Recognition of a DUF1836 protein by a two-helix minibinder

The surface this binder covers, on a DUF1836 domain-containing protein from Muribaculaceae, has two characters. Helices near the start of the target chain present a hydrophobic patch edged with polar groups, while a later helix and nearby loops are rich in arginine and lysine.

Target sequence, possibly one domain of the protein: MSKTTVRKSLEQFDTAELRQLIFDLYAKSKEAKEILDFYAVPDIAKKLEEYKKPIAKEVWRYSRRAYRPRMQRIRSAIRKFTVLDPGDEAVGQLMVFTILEFCRMAADETLKDTTNEAVNKFFAETLTYLDSRMMLDEYEPQLAKAIREMNDFRYYSNPLKRHLSETLSRHLENRK

Starting binder, 64 residues: MSDKRQELLNLLLNAKAQVEAAEEKLDRDEAREDGEDVDEDTEEALAEAIEIFAELLRALIRSA

A model of the two together, with the target as the first chain:
């Protein structure tokens, strides 16, 4: 379905019909309800706190004797928050919160290599997002501290700590 | 009741089913032990579906 097709279809309806369509969507789609509720009464701080909860739950997801976060669920949650249009600061805060939760969860835990890679890819994206919006300097000390406070293991470095450290250093060296 | 309005409503609601299906596929891809990559086309389609739905809903609000 394309935006152009939908817009052309909307032109055939009068205002009362369009309002009824909105009410029907509100009743039948959780996604529409959330967007409409936020449009009507935008409480950015409240909505940010609401999104932190499922993200933290996913970061700390414990299943089959290990932490098994689903990175695509976290990315989807952040996307769903972003489309509410809460502002760059709120989106940046949610992305930083997510990284800080991973640092806390994995401070003493070894994760699957694919999980470490996915989290590190998301971290690189977070740094680019913040920096392109002139927000990185505000968060960099907090991010660096969280990474530094992760523990190494008895016989080898913590792989996630190493990945995040290298990605942060590389980003800062390549800044424009 | 307008059949055209109901048809448009159904098209918009079907986008939700596509989002749910994409999320389930990405969960299966991510959980596999064989090292296969998450399907990037499905990730992109999910992100796009979420964005288009929100944008279309806002356009609908402005038209009403």
């Amino acid at each position: 379905m394309s935006k152009t097709t939908v817009r052309k279809s909307l032109e055939q309806f009068d205002t009362a019909e369009l309002r009824q369509l909105i009410f029907d969507l509100y009743a039948k789609s959780k996604e529409a309800k959330e967007i409409l509720d936020f449009y009507a009464v935008p409480d950015i701080a409240k909505k940010l706190e609401e999104y932190k909860k499922p993200i933290a739950k996913e970061v700390w997801r414990y299943s089959r004797r290990a932490y098994r976060p689903r990175m695509q669920r976290i990315r989807s949650a952040i996307r769903k928050f972003t489309v509410l249009d809460p502002g760059d600061e709120a989106v940046g805060q949610l992305m930083v919160f997510t990284i800080l939760e991973f640092c806390r969860m994995a401070a003493d835990e070894t994760l699957k290599d694919t999980t470490n890679e996915a989290v590190n890819k998301f971290f690189a994206e977070t740094l680019t997002y913040l920096d392109s919006r002139m927000m990185l300097d505000e968060y960099e000390p907090q991010l660096a501290k969280a990474i530094r406070e992760m523990n190494d293991f008895r016989y080898y470095s913590n792989p996630l700590k190493r990945h995040l450290s290298e990605t942060l250093s590389r980003h800062l060296e390549n800044r424009k | 009741m307008s059949d055209k309005r109901q048809e448009l409503l159904n098209l918009l609601l079907n986008a939700k089913a596509q989002v749910e299906a994409a999320e389930e596929k990405l969960d299966r891809d991510e959980a596999r032990e064989d090292g296969e990559d998450v399907d990037e086309d499905t990730e992109e389609a999910l992100a796009e579906a979420i964005e288009i739905f929100a944008e279309l809903l806002r356009a609908l609000i402005r038209s009403a």

All structures and effects on binding described here are computed predictions, not laboratory measurements. Each variant is made from, and compared with, the best design so far. Changed positions belong to the binder; the residues they contact belong to the target.

(1) The changes are R to Q at position 5, which lies against F13, E17, Q20 and L21, and E to S at position 51, which forms a salt bridge with R79. Predicted binding is about the same, and neither change is kept. The variant cannot be placed reliably, so its contacts are unknown.

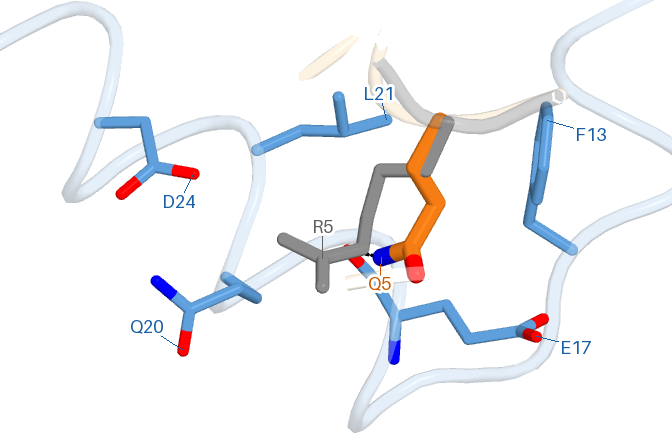
R to Q at position 5, with the old side chain gray, the new one orange, and target F13, E17, Q20, L21 and D24 blue. Each close-up shows one of several predicted models, with close polar atoms joined by dashes; a bond that most other predictions lack is treated as absent in the text.

(2) F to D at position 53 replaces a ring resting on E31, A32 and I35. The ranking hardly moves, and phenylalanine stays. Aspartate finds no steady partner, which suggests that the ring contributes little in this design.

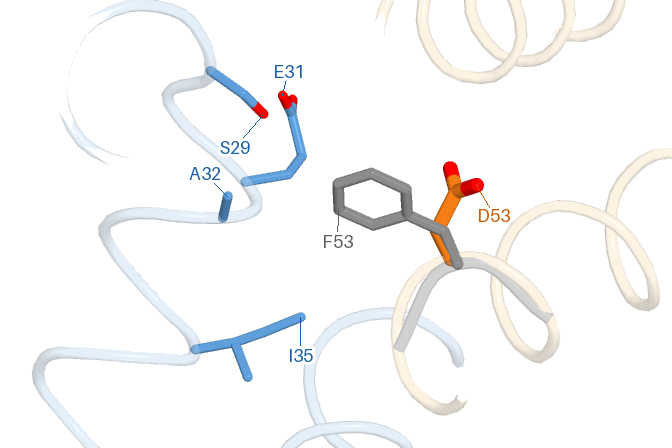
F to D at position 53, beside target S29, E31, A32 and I35.

(3) E to T at position 23 removes a polar partner of R73, S76 and K80, while L to N at position 60 alters a contact with L10, L18, L21 and I22. The variant ranks worse and is dropped. Its placement is uncertain, but lost salt bridges or an amide among hydrocarbons could be responsible.

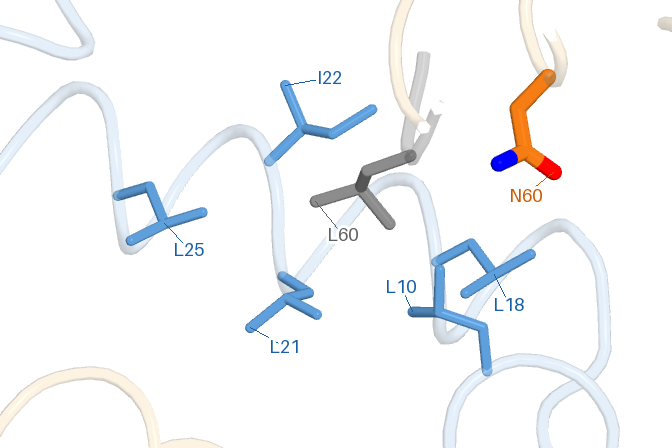
L to N at position 60, overlaid on the earlier pose among target L10, L18, L21, I22 and L25.

(4) K to N at position 16, which leans on E31, accompanies E to D at position 36, a loop site without a steady partner. Predicted binding is far stronger, and both are carried forward. Asparagine hydrogen-bonds to S29 and E31; aspartate meets T114 and hydrogen-bonds to T115. Shorter side chains may position their polar groups better, though the two contributions cannot be separated.

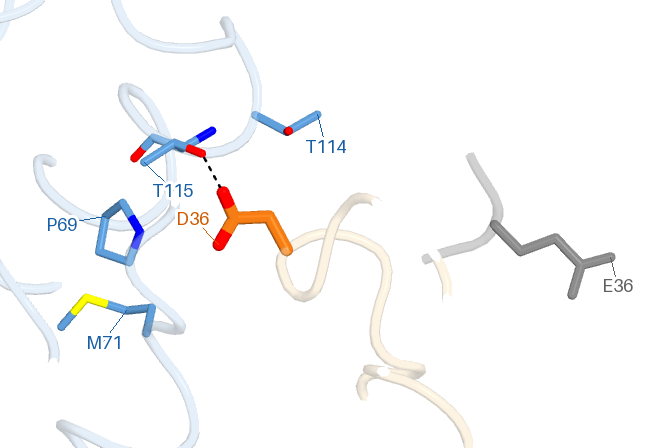
E to D at position 36 near target T114 and T115, with the old binder overlaid on the new pose.

(5) This variant combines L to P at position 9, which touches L21, D24 and L25, with L to F at position 11, which touches target M1. The pair is expected to hurt and is discarded. Proline retains only L21, while phenylalanine adds V6. Lacking a backbone amide hydrogen, proline may disturb the first helix.

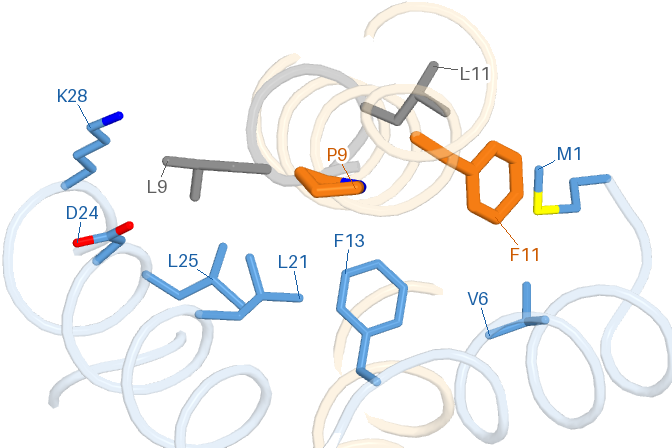
L to P at position 9 and L to F at position 11, with target M1, V6, L21, D24 and L25.

(6) E to R at position 33, whose backbone hydrogen-bonds to R64, joins L to M at position 60, set against L18, L21 and I22. Predicted binding weakens, so neither is retained. Arginine only grazes K112, and methionine trades L18 for L10 and L25. Positive charge near a basic surface is one plausible cost.

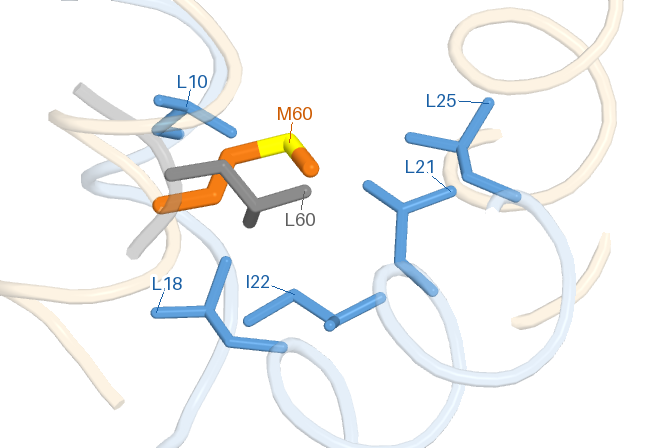
L to M at position 60, among target L10, L18, L21, I22 and L25.

(7) A to L at position 47 enlarges a second-helix residue that scarcely reaches R79. The variant ranks better and becomes the best design so far. Leucine lies along R75 and R79, and its backbone hydrogen-bonds to R79. The gain probably reflects how arginine's hydrocarbon stem offers a packing surface even in a charged region.

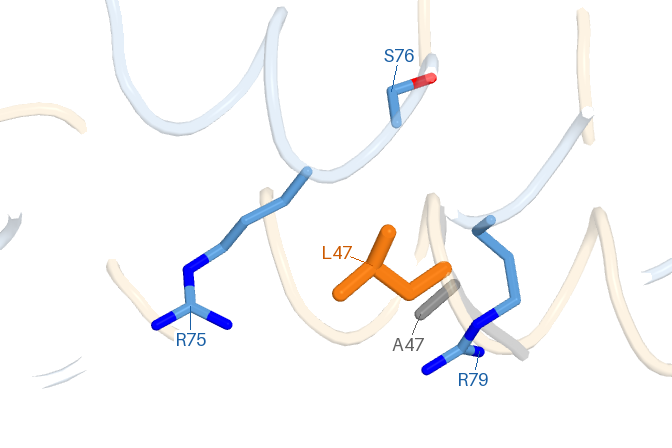
A to L at position 47, beside target R75, S76 and R79.

(8) M to F at position 1, which has no stable contact, is paired with K to F at position 4, which rests on F13. Predicted binding is far weaker, and the pair is dropped. The first ring brushes Q12, F13 and E17; the second still meets F13. Binder D36 loses a distant salt bridge to K112, but the contacts do not readily explain so large a decline.

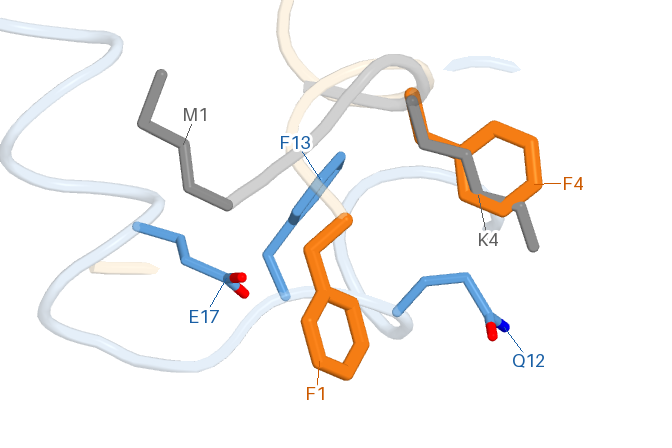
M to F at position 1 and K to F at position 4, near target Q12, F13 and E17.

(9) The changes are V to I at position 38, in the loop against Q72, and L to I at position 46, against S76. Together they rank worse and are set aside. Position 38 now only skims Q72, and position 46 shifts from S76 to Q72. Side-chain shape may matter here, beyond hydrophobicity.

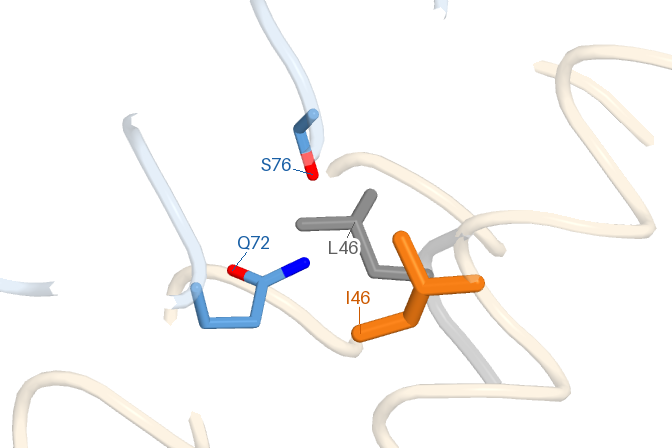
L to I at position 46, with target Q72 and S76.

(10) D to E at position 34 and E to Q at position 40 alter salt-bridge partners of R64 and K121, respectively. With them come E to S at position 51, lightly touching R79 and V83, and I to D at position 61, seated on L36 and Y39. The variant ranks far worse and is rejected. No dependable pose emerges; charge on the hydrophobic patch is a plausible cause.

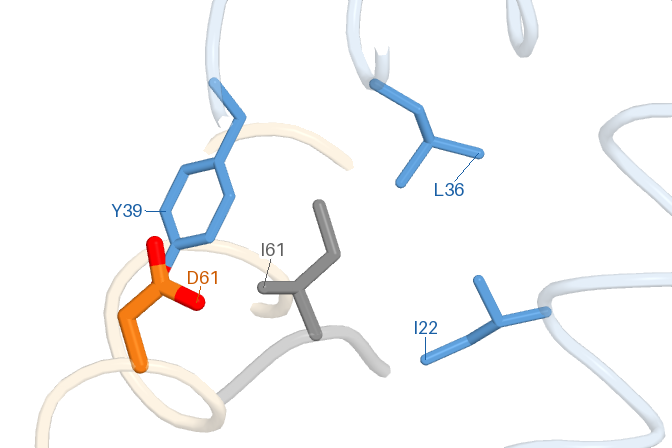
I to D at position 61, overlaid on the earlier pose beside target I22, L36 and Y39.

(11) E to Y at position 30 replaces a salt-bridge partner of R70 and R73. Around target R79 come L to Y at position 47, which also touches R75; I to D at position 50, which also touches S76, K80 and V83; and E to Q at position 51, a marginal contact. The set is expected to hurt greatly and is dropped. The tyrosines meet Q72 and R79, respectively, and glutamine grazes T82 and V83. Aspartate pairs with R79 but approaches acidic E31. Lost packing and salt bridges probably outweigh the new pairing.

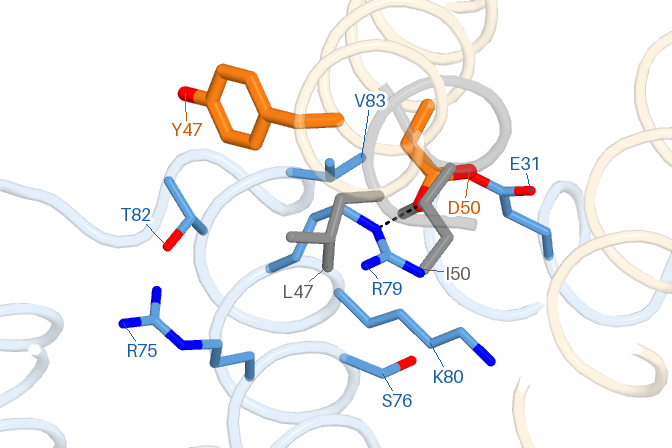
I to D at position 50 and L to Y at position 47, with target E31, R75, S76, R79, K80 and V83.

(12) D to E at position 36 lengthens a partner of K112. It comes with L to V at position 57, on A32 and I35; L to M at position 60, on L10, L18, L21 and I22; and S to L at position 63, on L10. Predicted binding is essentially unchanged, and none is kept. The K112 salt bridge disappears, valine adds L36, methionine swaps L18 for L25, and leucine adds E11. Gains and losses may cancel.

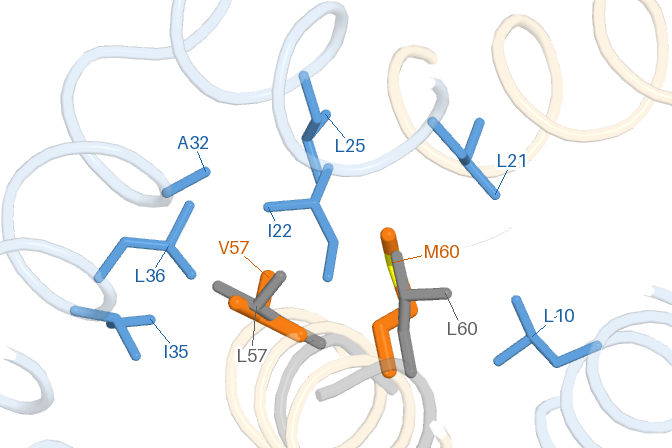
L to M at position 60 and L to V at position 57, with target L10, L21, I22, L25, A32, I35 and L36.

(13) S to A at position 63 removes a hydroxyl from a residue touching L10. The variant ranks about level, so serine remains. Alanine also reaches L10, suggesting that the hydroxyl is dispensable.

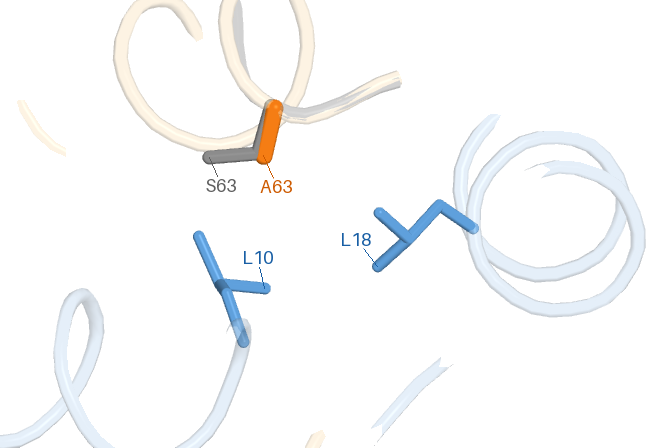
S to A at position 63, near target L10 and L18.

(14) E to D at position 30 shortens a partner of R70 and R73, and E to D at position 43 one of Q72 and R75. Alongside are L to M at position 46, on S76, and R to K at position 58, hydrogen-bonded to the V83 backbone. Predicted binding is weaker, and the set is discarded. Position 30 exchanges its salt bridges for one to R61, and position 43 loses R75, while methionine adds Q72 and lysine pairs with D85. Glutamate's longer reach may suit these sites better.

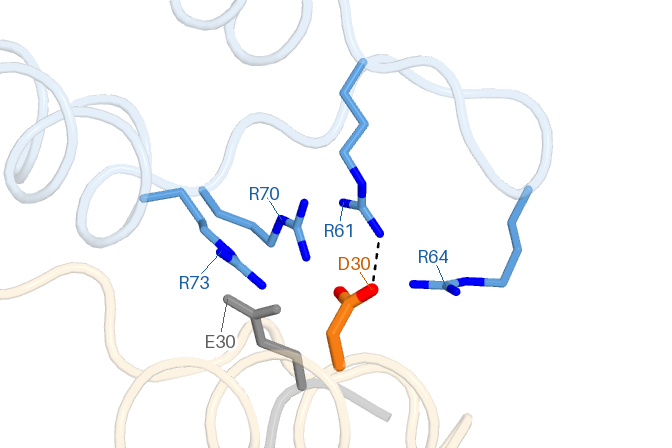
E to D at position 30, among target R61, R64, R70 and R73.

(15) L to Q at position 26, against Q72 and R73, is combined with L to V at position 57, against A32 and I35. The pair is expected to help and is carried forward. Glutamine keeps Q72, valine adds L36, and binder E30 gains a hydrogen bond to Q72. Glutamine may suit these polar surroundings, although neither change is tested alone.

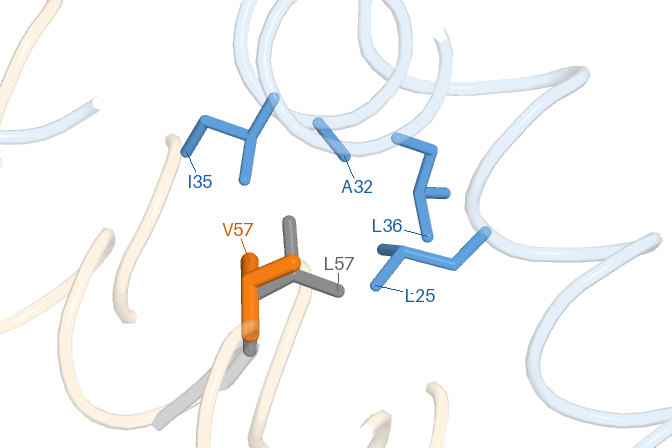
L to V at position 57, beside target L25, A32, I35 and L36.

(16) R to M at position 5 alters a contact with F13, Q20 and L21, and E to H at position 20 replaces an acid near E31. They accompany D to G at position 34, whose backbone hydrogen-bonds to R64, and E to S at position 51, paired with R79. The variant ranks better, and all four are kept. Methionine lies on F13, E17 and Q20, histidine hydrogen-bonds to E31, glycine brushes R64, and serine hydrogen-bonds to R79. Relief of repulsion at E31 may contribute, but no single change can be credited.

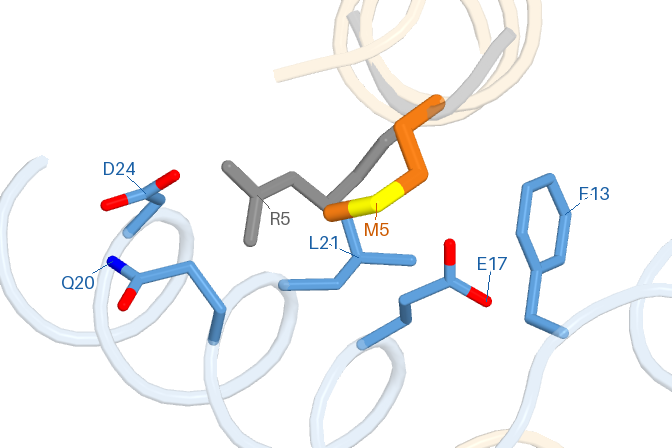
R to M at position 5, with target F13, E17, Q20, L21 and D24.

Variant 16 is the best overall, ranking far better than the start, with a confidently predicted interface.

Final binder: MSDKMQELLNLLLNANAQVHAAEEKQDRDEAREGGDDVDEDTEEALLEAISIFAELVRALIRSA

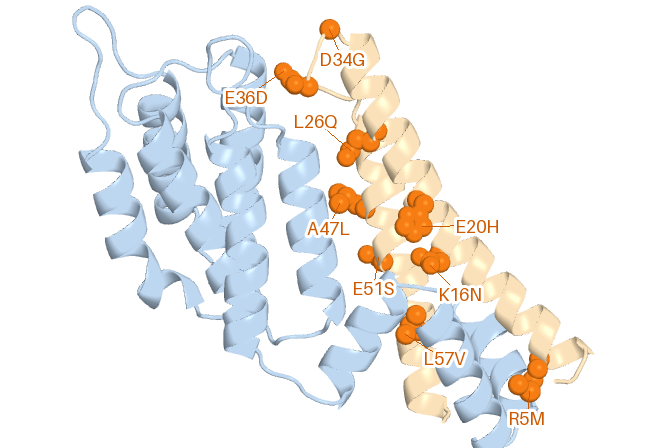
The final complex, with the target pale blue, the binder pale orange, and side chains that differ from the start as orange spheres.

The predictions favor a binder that matches both parts of this surface. Binder L8, L9, L12, V57, L60 and I61 cover the hydrophobic patch with aliphatic side chains, while binder N16 and H20 offer hydrogen bonds to target E31 at its edge. The basic region is best served by acids at binder positions 23, 27, 30, 36 and 43, apparently long at 30 and 43 and short at 36. It also accommodates polar glutamine at 26 and favors hydrophobic packing from positions 46, 47 and 50; leucine at 47 is the only gain traced to a single change. With less certainty, because the changes come in groups, the predictions disfavor proline in the first helix, aromatic rings at positions 1 and 4, added positive charge facing the basic loops, and polar or charged side chains at positions 50, 60 and 61.